Q: What chemical problem does this site pose for a binder?

A: The target is TorS, the TMAO reductase system sensor from Cognatishimia. The site is helical and rich in acidic side chains, with hydrophobic ones among them, so a binder has to accommodate negative charge and nonpolar surface side by side. There are no binding measurements here: every structure and outcome is a computed prediction.

Q: The target sequence is: MLDHQKINQLRNDLGAEGFAEIVDIFYEEVEEVFGRIQNDGASGTDMHFLKGSGANVGFAAFSKTCQIAEHSLNEGAQADLDAVRSSFYQSKQAFVAEFLEDQS

The starting binder, a nanobody, is: EVQLVESGGGLVQPGGSLRLSCTTSTSVSKLLAAGWYRQAPGKQRELVASIRRRGRINYADSMKGRFTISRDNARNTVFLEMNNLTTEDTAVYYCNAEEFSAYSGTPEYWGQGTQVTVSS

Co-folded model of the target and the binder:
Amino acid sequence: MLDHQKINQLRNDLGAEGFAEIVDIFYEEVEEVFGRIQNDGASGTDMHFLKGSGANVGFAAFSKTCQIAEHSLNEGAQADLDAVRSSFYQSKQAFVAEFLEDQS
Amino acid sequence: EVQLVESGGGLVQPGGSLRLSCTTSTSVSKLLAAGWYRQAPGKQRELVASIRRRGRINYADSMKGRFTISRDNARNTVFLEMNNLTTEDTAVYYCNAEEFSAYSGTPEYWGQGTQVTVSS
Repeated sequence: MLDHQKINQLRNDLGAEGFAEIVDIFYEEVEEVFGRIQNDGASGTDMHFLKGSGANVGFAAFSKTCQIAEHSLNEGAQADLDAVRSSFYQSKQAFVAEFLEDQS
Repeated sequence: EVQLVESGGGLVQPGGSLRLSCTTSTSVSKLLAAGWYRQAPGKQRELVASIRRRGRINYADSMKGRFTISRDNARNTVFLEMNNLTTEDTAVYYCNAEEFSAYSGTPEYWGQGTQVTVSS
């Protein structure tokens, strides 16, 4: 679900407050894309952005789901956007349980 | 990608005041951090003041009580109010911003600097 090595490296590099701030921004970036694609539909570029963003913060399962959606859209097929959203929120829930509750 | 434009520098007498402004090309509230650094001739660049996304403010100890950092999100501007200036405050003052995008990482941006000269 999560890339623990990546997440721990980011926390060590940024400190707890800095890490929390980048996670806030990541959530806002994803929600902005979700809001836009709900109204206008998704593109391969949208999925590429979400894939890269997820990988960089250690949301590995979300990034993989976005990669699958990106591939489908680039071939002219429909993407499973419910899977993309579901993977994000499942990853967010896992992140809270594994990293935020233990850090309080 | 984020452009920073400083203004408000100049010549001022000891004991005087200046207000520096830094206008950003993106919303200040979307930056991870913004702040001011300075570099005097022959010295290393040093932090003056910073303000983080969640509002935490840091001042270098020597500026505490004389300098005030603030931001105006509606104008995309970060300010540095400098009071009771001395010749030791003479330096080029640089605006700094730290953007974060999960897609592209944590780019850091610098303005070109504005000269502050404190001289009688």

How do the two meet?

A: With each chain numbered sequentially, the binder's CDR2 arginines face the target's E17, E21, D24 and E28. The binder's L32 in CDR1 and F100 in CDR3 rest around target I22, while the next CDR3 residues reach target E29 and the stretch from H48 to N56. Each variant carries a substitution in the binder and is compared with the reference, the best design so far.

Q: What's the binding verdict on F100R?

A: Unfavorable: weaker predicted binding. F100 lies against the target's I22 and I25, and with arginine there the model cannot place the binder reliably. Although the target is acidic, this spot is nonpolar and probably a poor home for a charge.

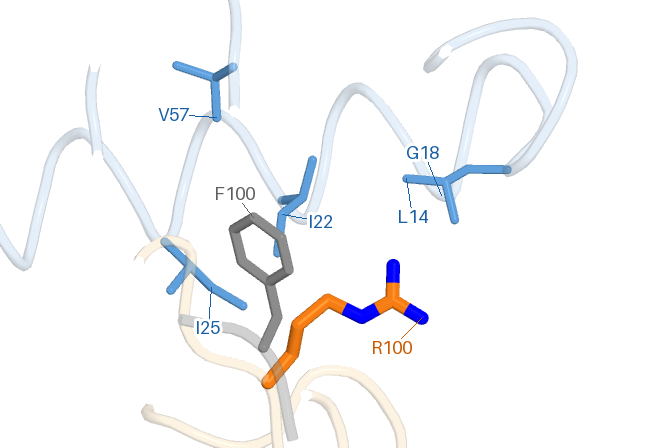
F100R near target I22, I25 and V57, with the old side chain gray, the new one orange and target residues blue. In every panel, a dashed line is a polar contact in that particular model; some don't hold up in repeat predictions, and the text doesn't count them.

Q: Does the R52Q variant bind more tightly than the reference?

A: No, binding is predicted to be weaker. R52 in CDR2 leans on target E21 and forms a salt bridge with it. Glutamine can donate hydrogen bonds but has no charge, which may explain why the variant's position on the target becomes uncertain.

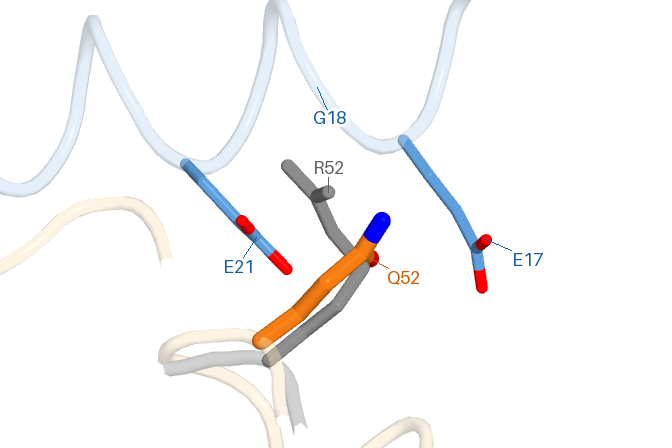
R52Q with target E17, G18 and E21.

Q: Is R56Q a favorable change?

A: No, it is predicted to be unfavorable. The binder's R56, also in CDR2, pairs with target E17. The neutral replacement yields no dependable complex, suggesting that this ion pair helps anchor the loop.

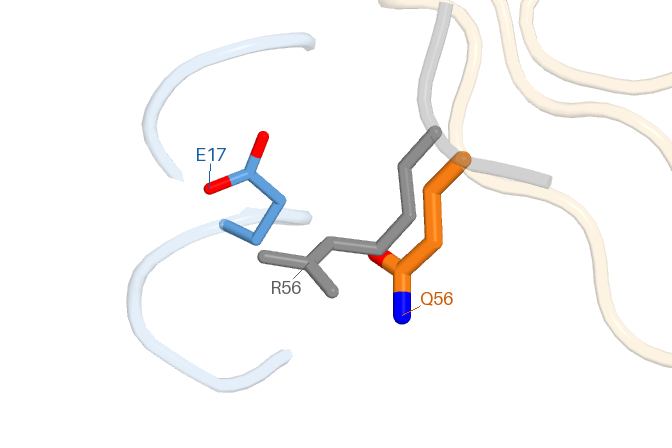
R56Q beside target E17.

Q: What's the effect of S101T on binding?

A: Neutral, as modelled. S101 in CDR3 hydrogen-bonds to target E29, whereas threonine only grazes that residue. The bond appears dispensable here, and the extra methyl group is tolerated.

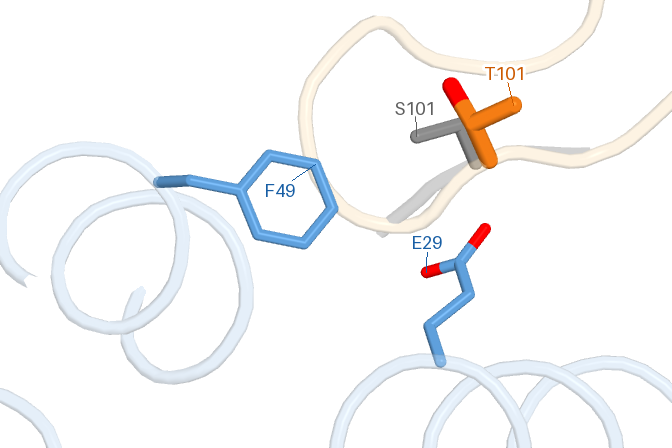
S101T with target E29 and F49.

Q: Does R52Y weaken or strengthen the association?

A: It weakens it, in the prediction, and no clear binding arrangement emerges. Tyrosine offers packing surface but cannot form the salt bridge to target E21. Taken with glutamine, this points to the positive charge as what matters.

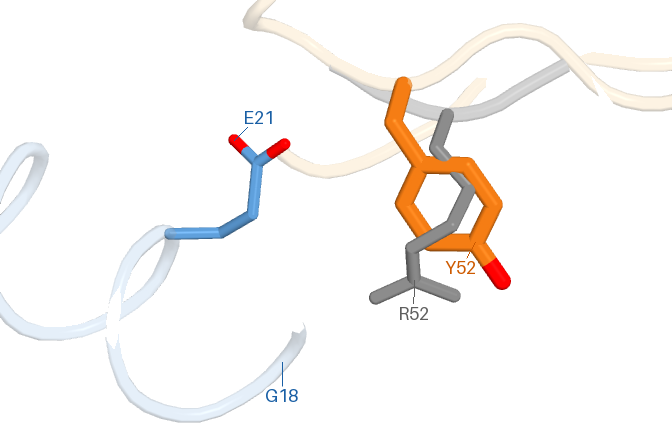
R52Y with target G18 and E21.

Q: What's the verdict on I57K?

A: Indifferent: no real predicted change. Neither side chain at this CDR2 position keeps in contact with the target, so the added charge has no partner. The backbone hydrogen bond from binder Y103 to target S53 drops out, at no evident cost.

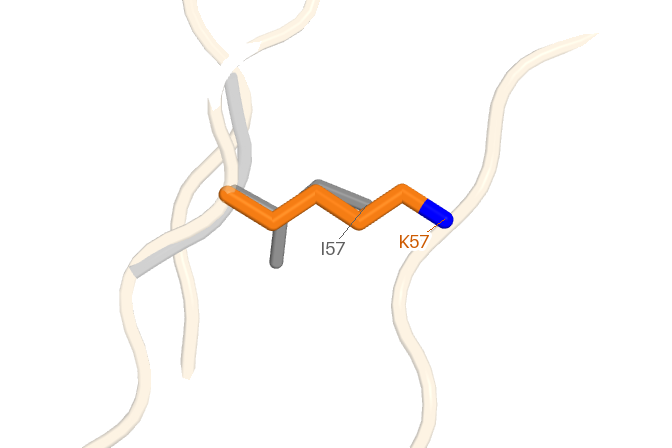
I57K, with no target residue close enough to draw.

Q: Does L32K bind more tightly than the reference?

A: No, the model expects weaker binding. The binder's L32 nestles against target E21 and I22, and with lysine the docking becomes unreliable. Despite the nearby glutamate, the job here seems to be covering nonpolar surface, which suits leucine.

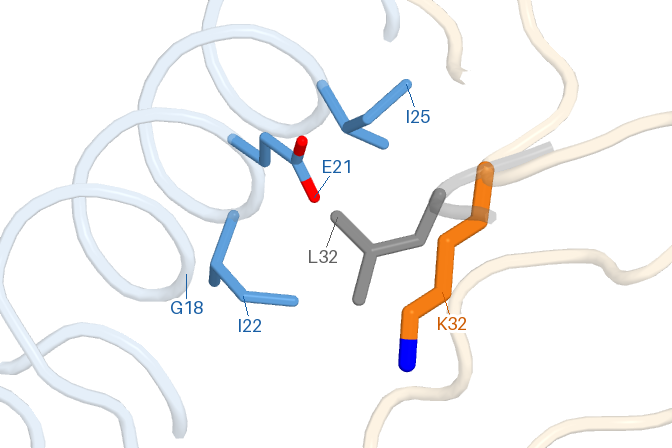
L32K among target G18, E21, I22 and I25.

Q: Is F100A favorable?

A: It is predicted to be neither favorable nor harmful. Alanine only brushes target I22, I25 and E29. Elsewhere, binder R52 gains a salt bridge to target E17, and binder Y103 loses its backbone bond to target S53. Losing the ring is evidently tolerable, perhaps helped by the new ion pair, so arginine's trouble is probably what it introduces.

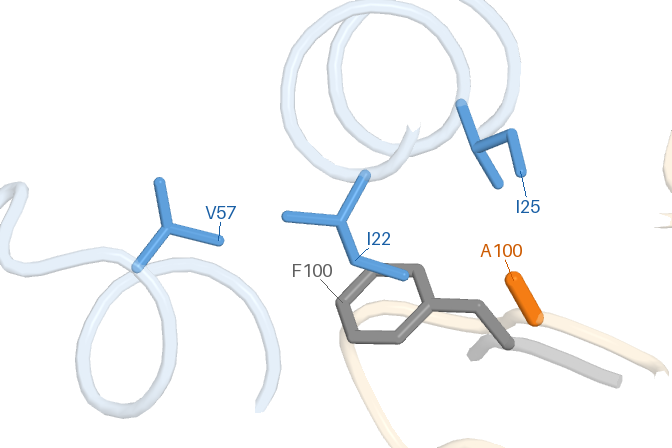
F100A with target I22, I25 and V57.

Q: What does A102S do to binding?

A: Neutral is the prediction. A102 in CDR3 sits against target F26 and S53, with backbone hydrogen bonds to target E29 and N56. Serine keeps these and adds hydrogen bonds to target E29 and S53. However, binder S101 loses its bond to E29 and binder Y103 its backbone bond to S53, so gains and losses may cancel.

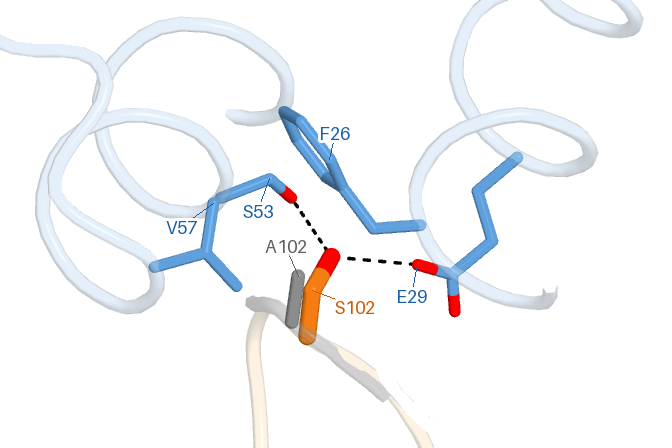
A102S with target F26, E29, S53 and V57.

Q: Does A102T weaken or strengthen the association?

A: The computed association weakens, and the binder has no well-defined placement. Threonine is just a methyl group larger than the tolerated serine, which suggests too little room for a branched side chain where the backbone approaches the target so closely.

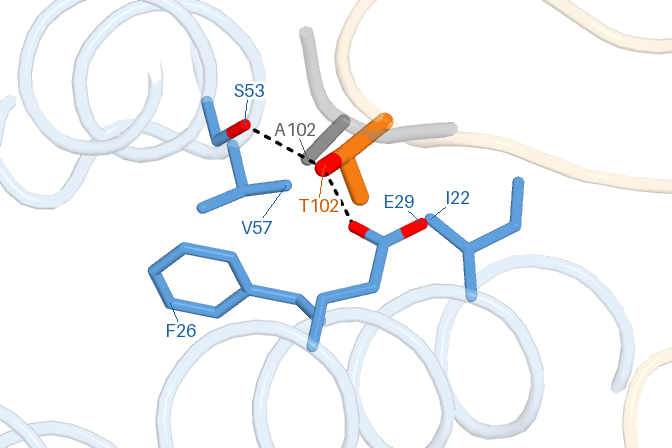
A102T with target I22, F26, E29, S53 and V57.

Q: What's the verdict on R53T?

A: Unfavorable: predicted binding falls. The binder's R53 in CDR2 forms salt bridges with target D24 and E28 while lying across I25. Threonine is short and uncharged, presumably unable to do either job, and the modelled complex becomes doubtful.

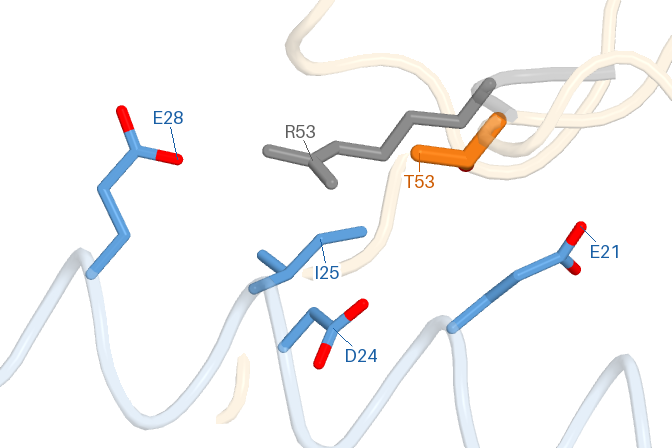
R53T with target E21, D24, I25 and E28.

Q: Does R53K bind more tightly than the reference?

A: Yes, it is predicted to bind more tightly. Lysine keeps the salt bridge to target E28 and the contact with I25, gives up the bridge to D24, and adds packing against E21. A long, positive side chain seems to be the requirement, and the slimmer lysine may fit better. This variant becomes the reference.

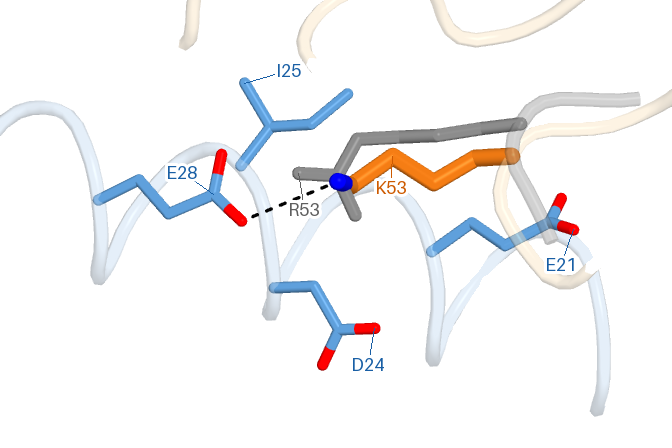
R53K with target E21, D24, I25 and E28.

Q: On that background, is S101W favorable?

A: No, the prediction is unfavorable. Tryptophan removes the hydroxyl that bonds to target E29, and no trustworthy arrangement is found. Since threonine lets that bond go harmlessly, bulk is the likelier cause.

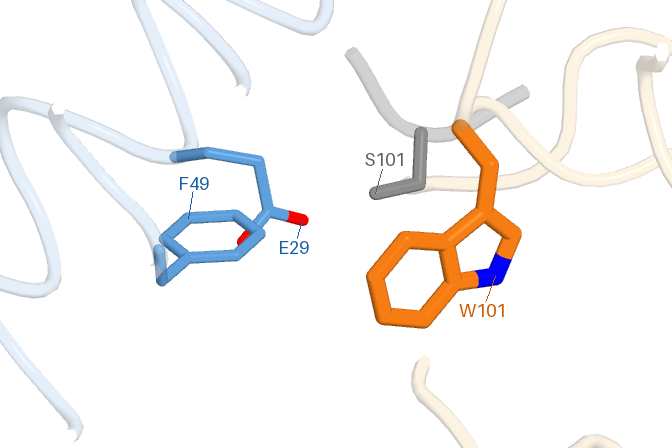
S101W with target E29 and F49.

Q: And the effect of F100D?

A: Negative, and by a large predicted margin. The ring's contact with target I22 and I25 gives way to a complex the model cannot settle. Aspartate would put a charge against nonpolar residues, on a surface that is already negative, probably adding repulsion to the cost of shedding water.

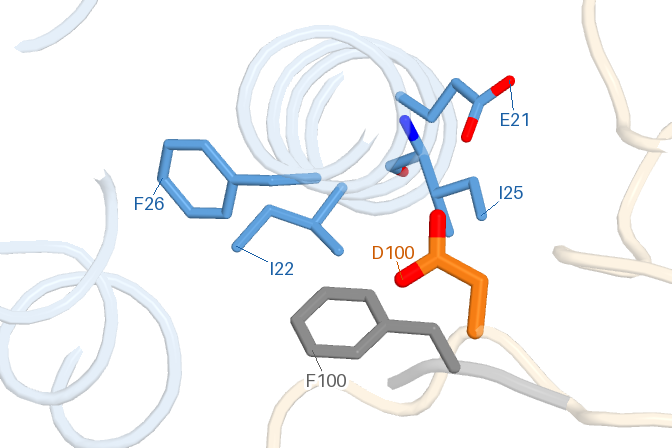
F100D laid onto the earlier design's pose, with target E21, I22, I25 and F26.

Q: Does F100Y weaken or strengthen the association?

A: It strengthens it, according to the model. Tyrosine keeps the ring against target I22 and I25, and binder R52 gains a salt bridge to target E17. Meanwhile, binder S101 and A102 lose their hydrogen bonds to target E29, and A102 leaves target F26. An uncharged ring plausibly suits this patch, but these mixed changes don't fully explain the gain. The reference is now R53K+F100Y.

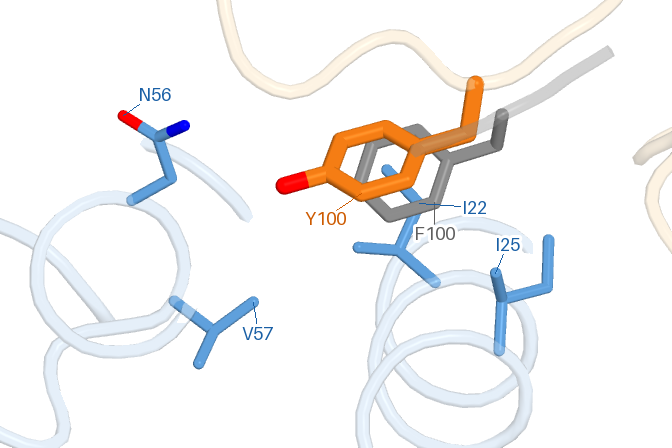
F100Y with target I22, I25, N56 and V57.

Q: What's the verdict on P107T?

A: Favorable: much stronger predicted binding. Neither proline nor threonine at this CDR3 position has a lasting contact with the target. Yet binder S101 and A102 recover their hydrogen bonds to target E29, and A102 rests on target F26 again. Proline restricts the backbone, so replacing it may let the loop seat itself better. The substitution is carried forward into the reference.

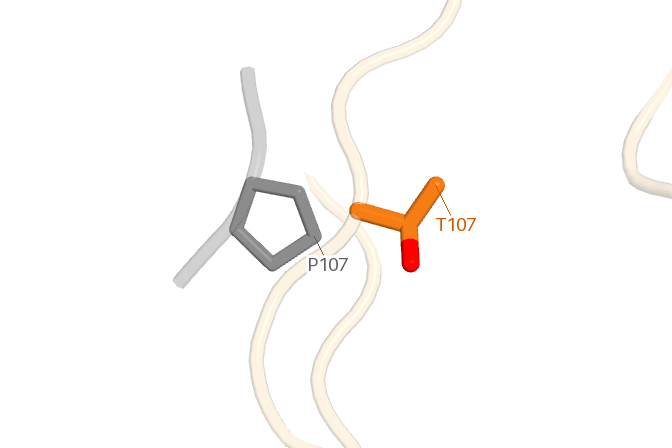
P107T, with no target residue close enough to draw.

Q: Does R56W bind more tightly than that reference?

A: No, its predicted binding is weaker. The binder's R56 both touches target E17 and forms a salt bridge with it, whereas tryptophan keeps only the packing. As with glutamine, the missing charge is the likely reason.

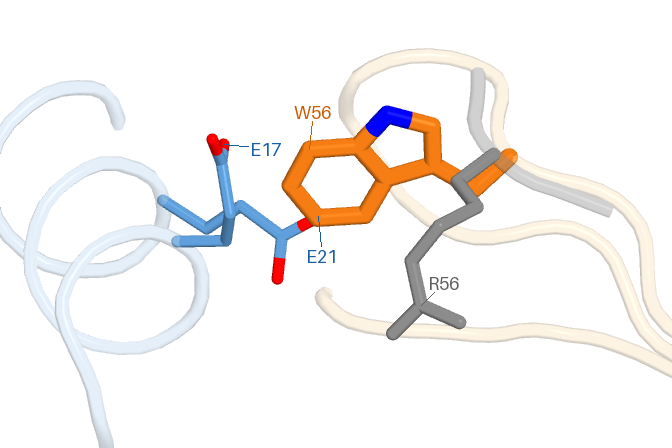
R56W with target E17 and E21.

Q: Which design is best overall?

A: R53K+F100Y+P107T, which is predicted to bind far better than the starting nanobody and has a confidently modelled interface. Its sequence is: EVQLVESGGGLVQPGGSLRLSCTTSTSVSKLLAAGWYRQAPGKQRELVASIRKRGRINYADSMKGRFTISRDNARNTVFLEMNNLTTEDTAVYYCNAEEYSAYSGTTEYWGQGTQVTVSS

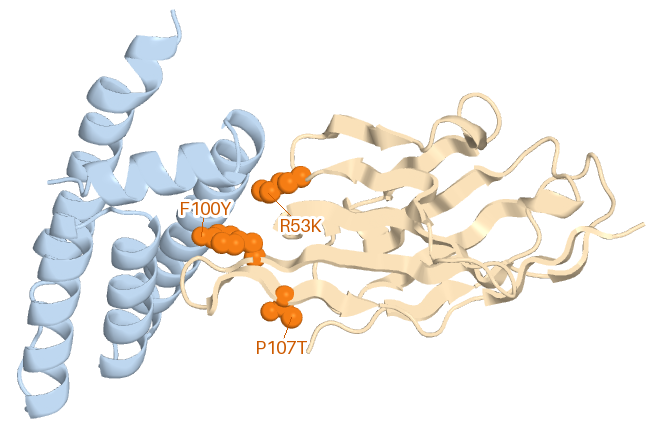
The final complex, with the target pale blue, the binder pale orange and side chains that differ from the start as orange spheres.

Q: What does this target want from a binder?

A: The predictions favor long, positive side chains in CDR2: binder R52 against target E17 and E21, K53 against E28, and R56 against E17. Binder R54 and K30 also pair with target D24 and E32, though neither is varied. Over target I22 and I25, uncharged side chains are preferred, with leucine at binder position 32 and tyrosine at 100.

In CDR3, the predictions favor small residues at 101 and 102, where the loop hydrogen-bonds to target E29 and N56. The unvaried binder Y103 lies against target H48, F49 and G52. Away from the interface, threonine is preferred to proline at binder position 107.

They argue against neutralizing binder positions 52, 53 or 56, adding bulk at 101 or branching at 102, and placing charge on the hydrophobic patch, above all a negative one at 100.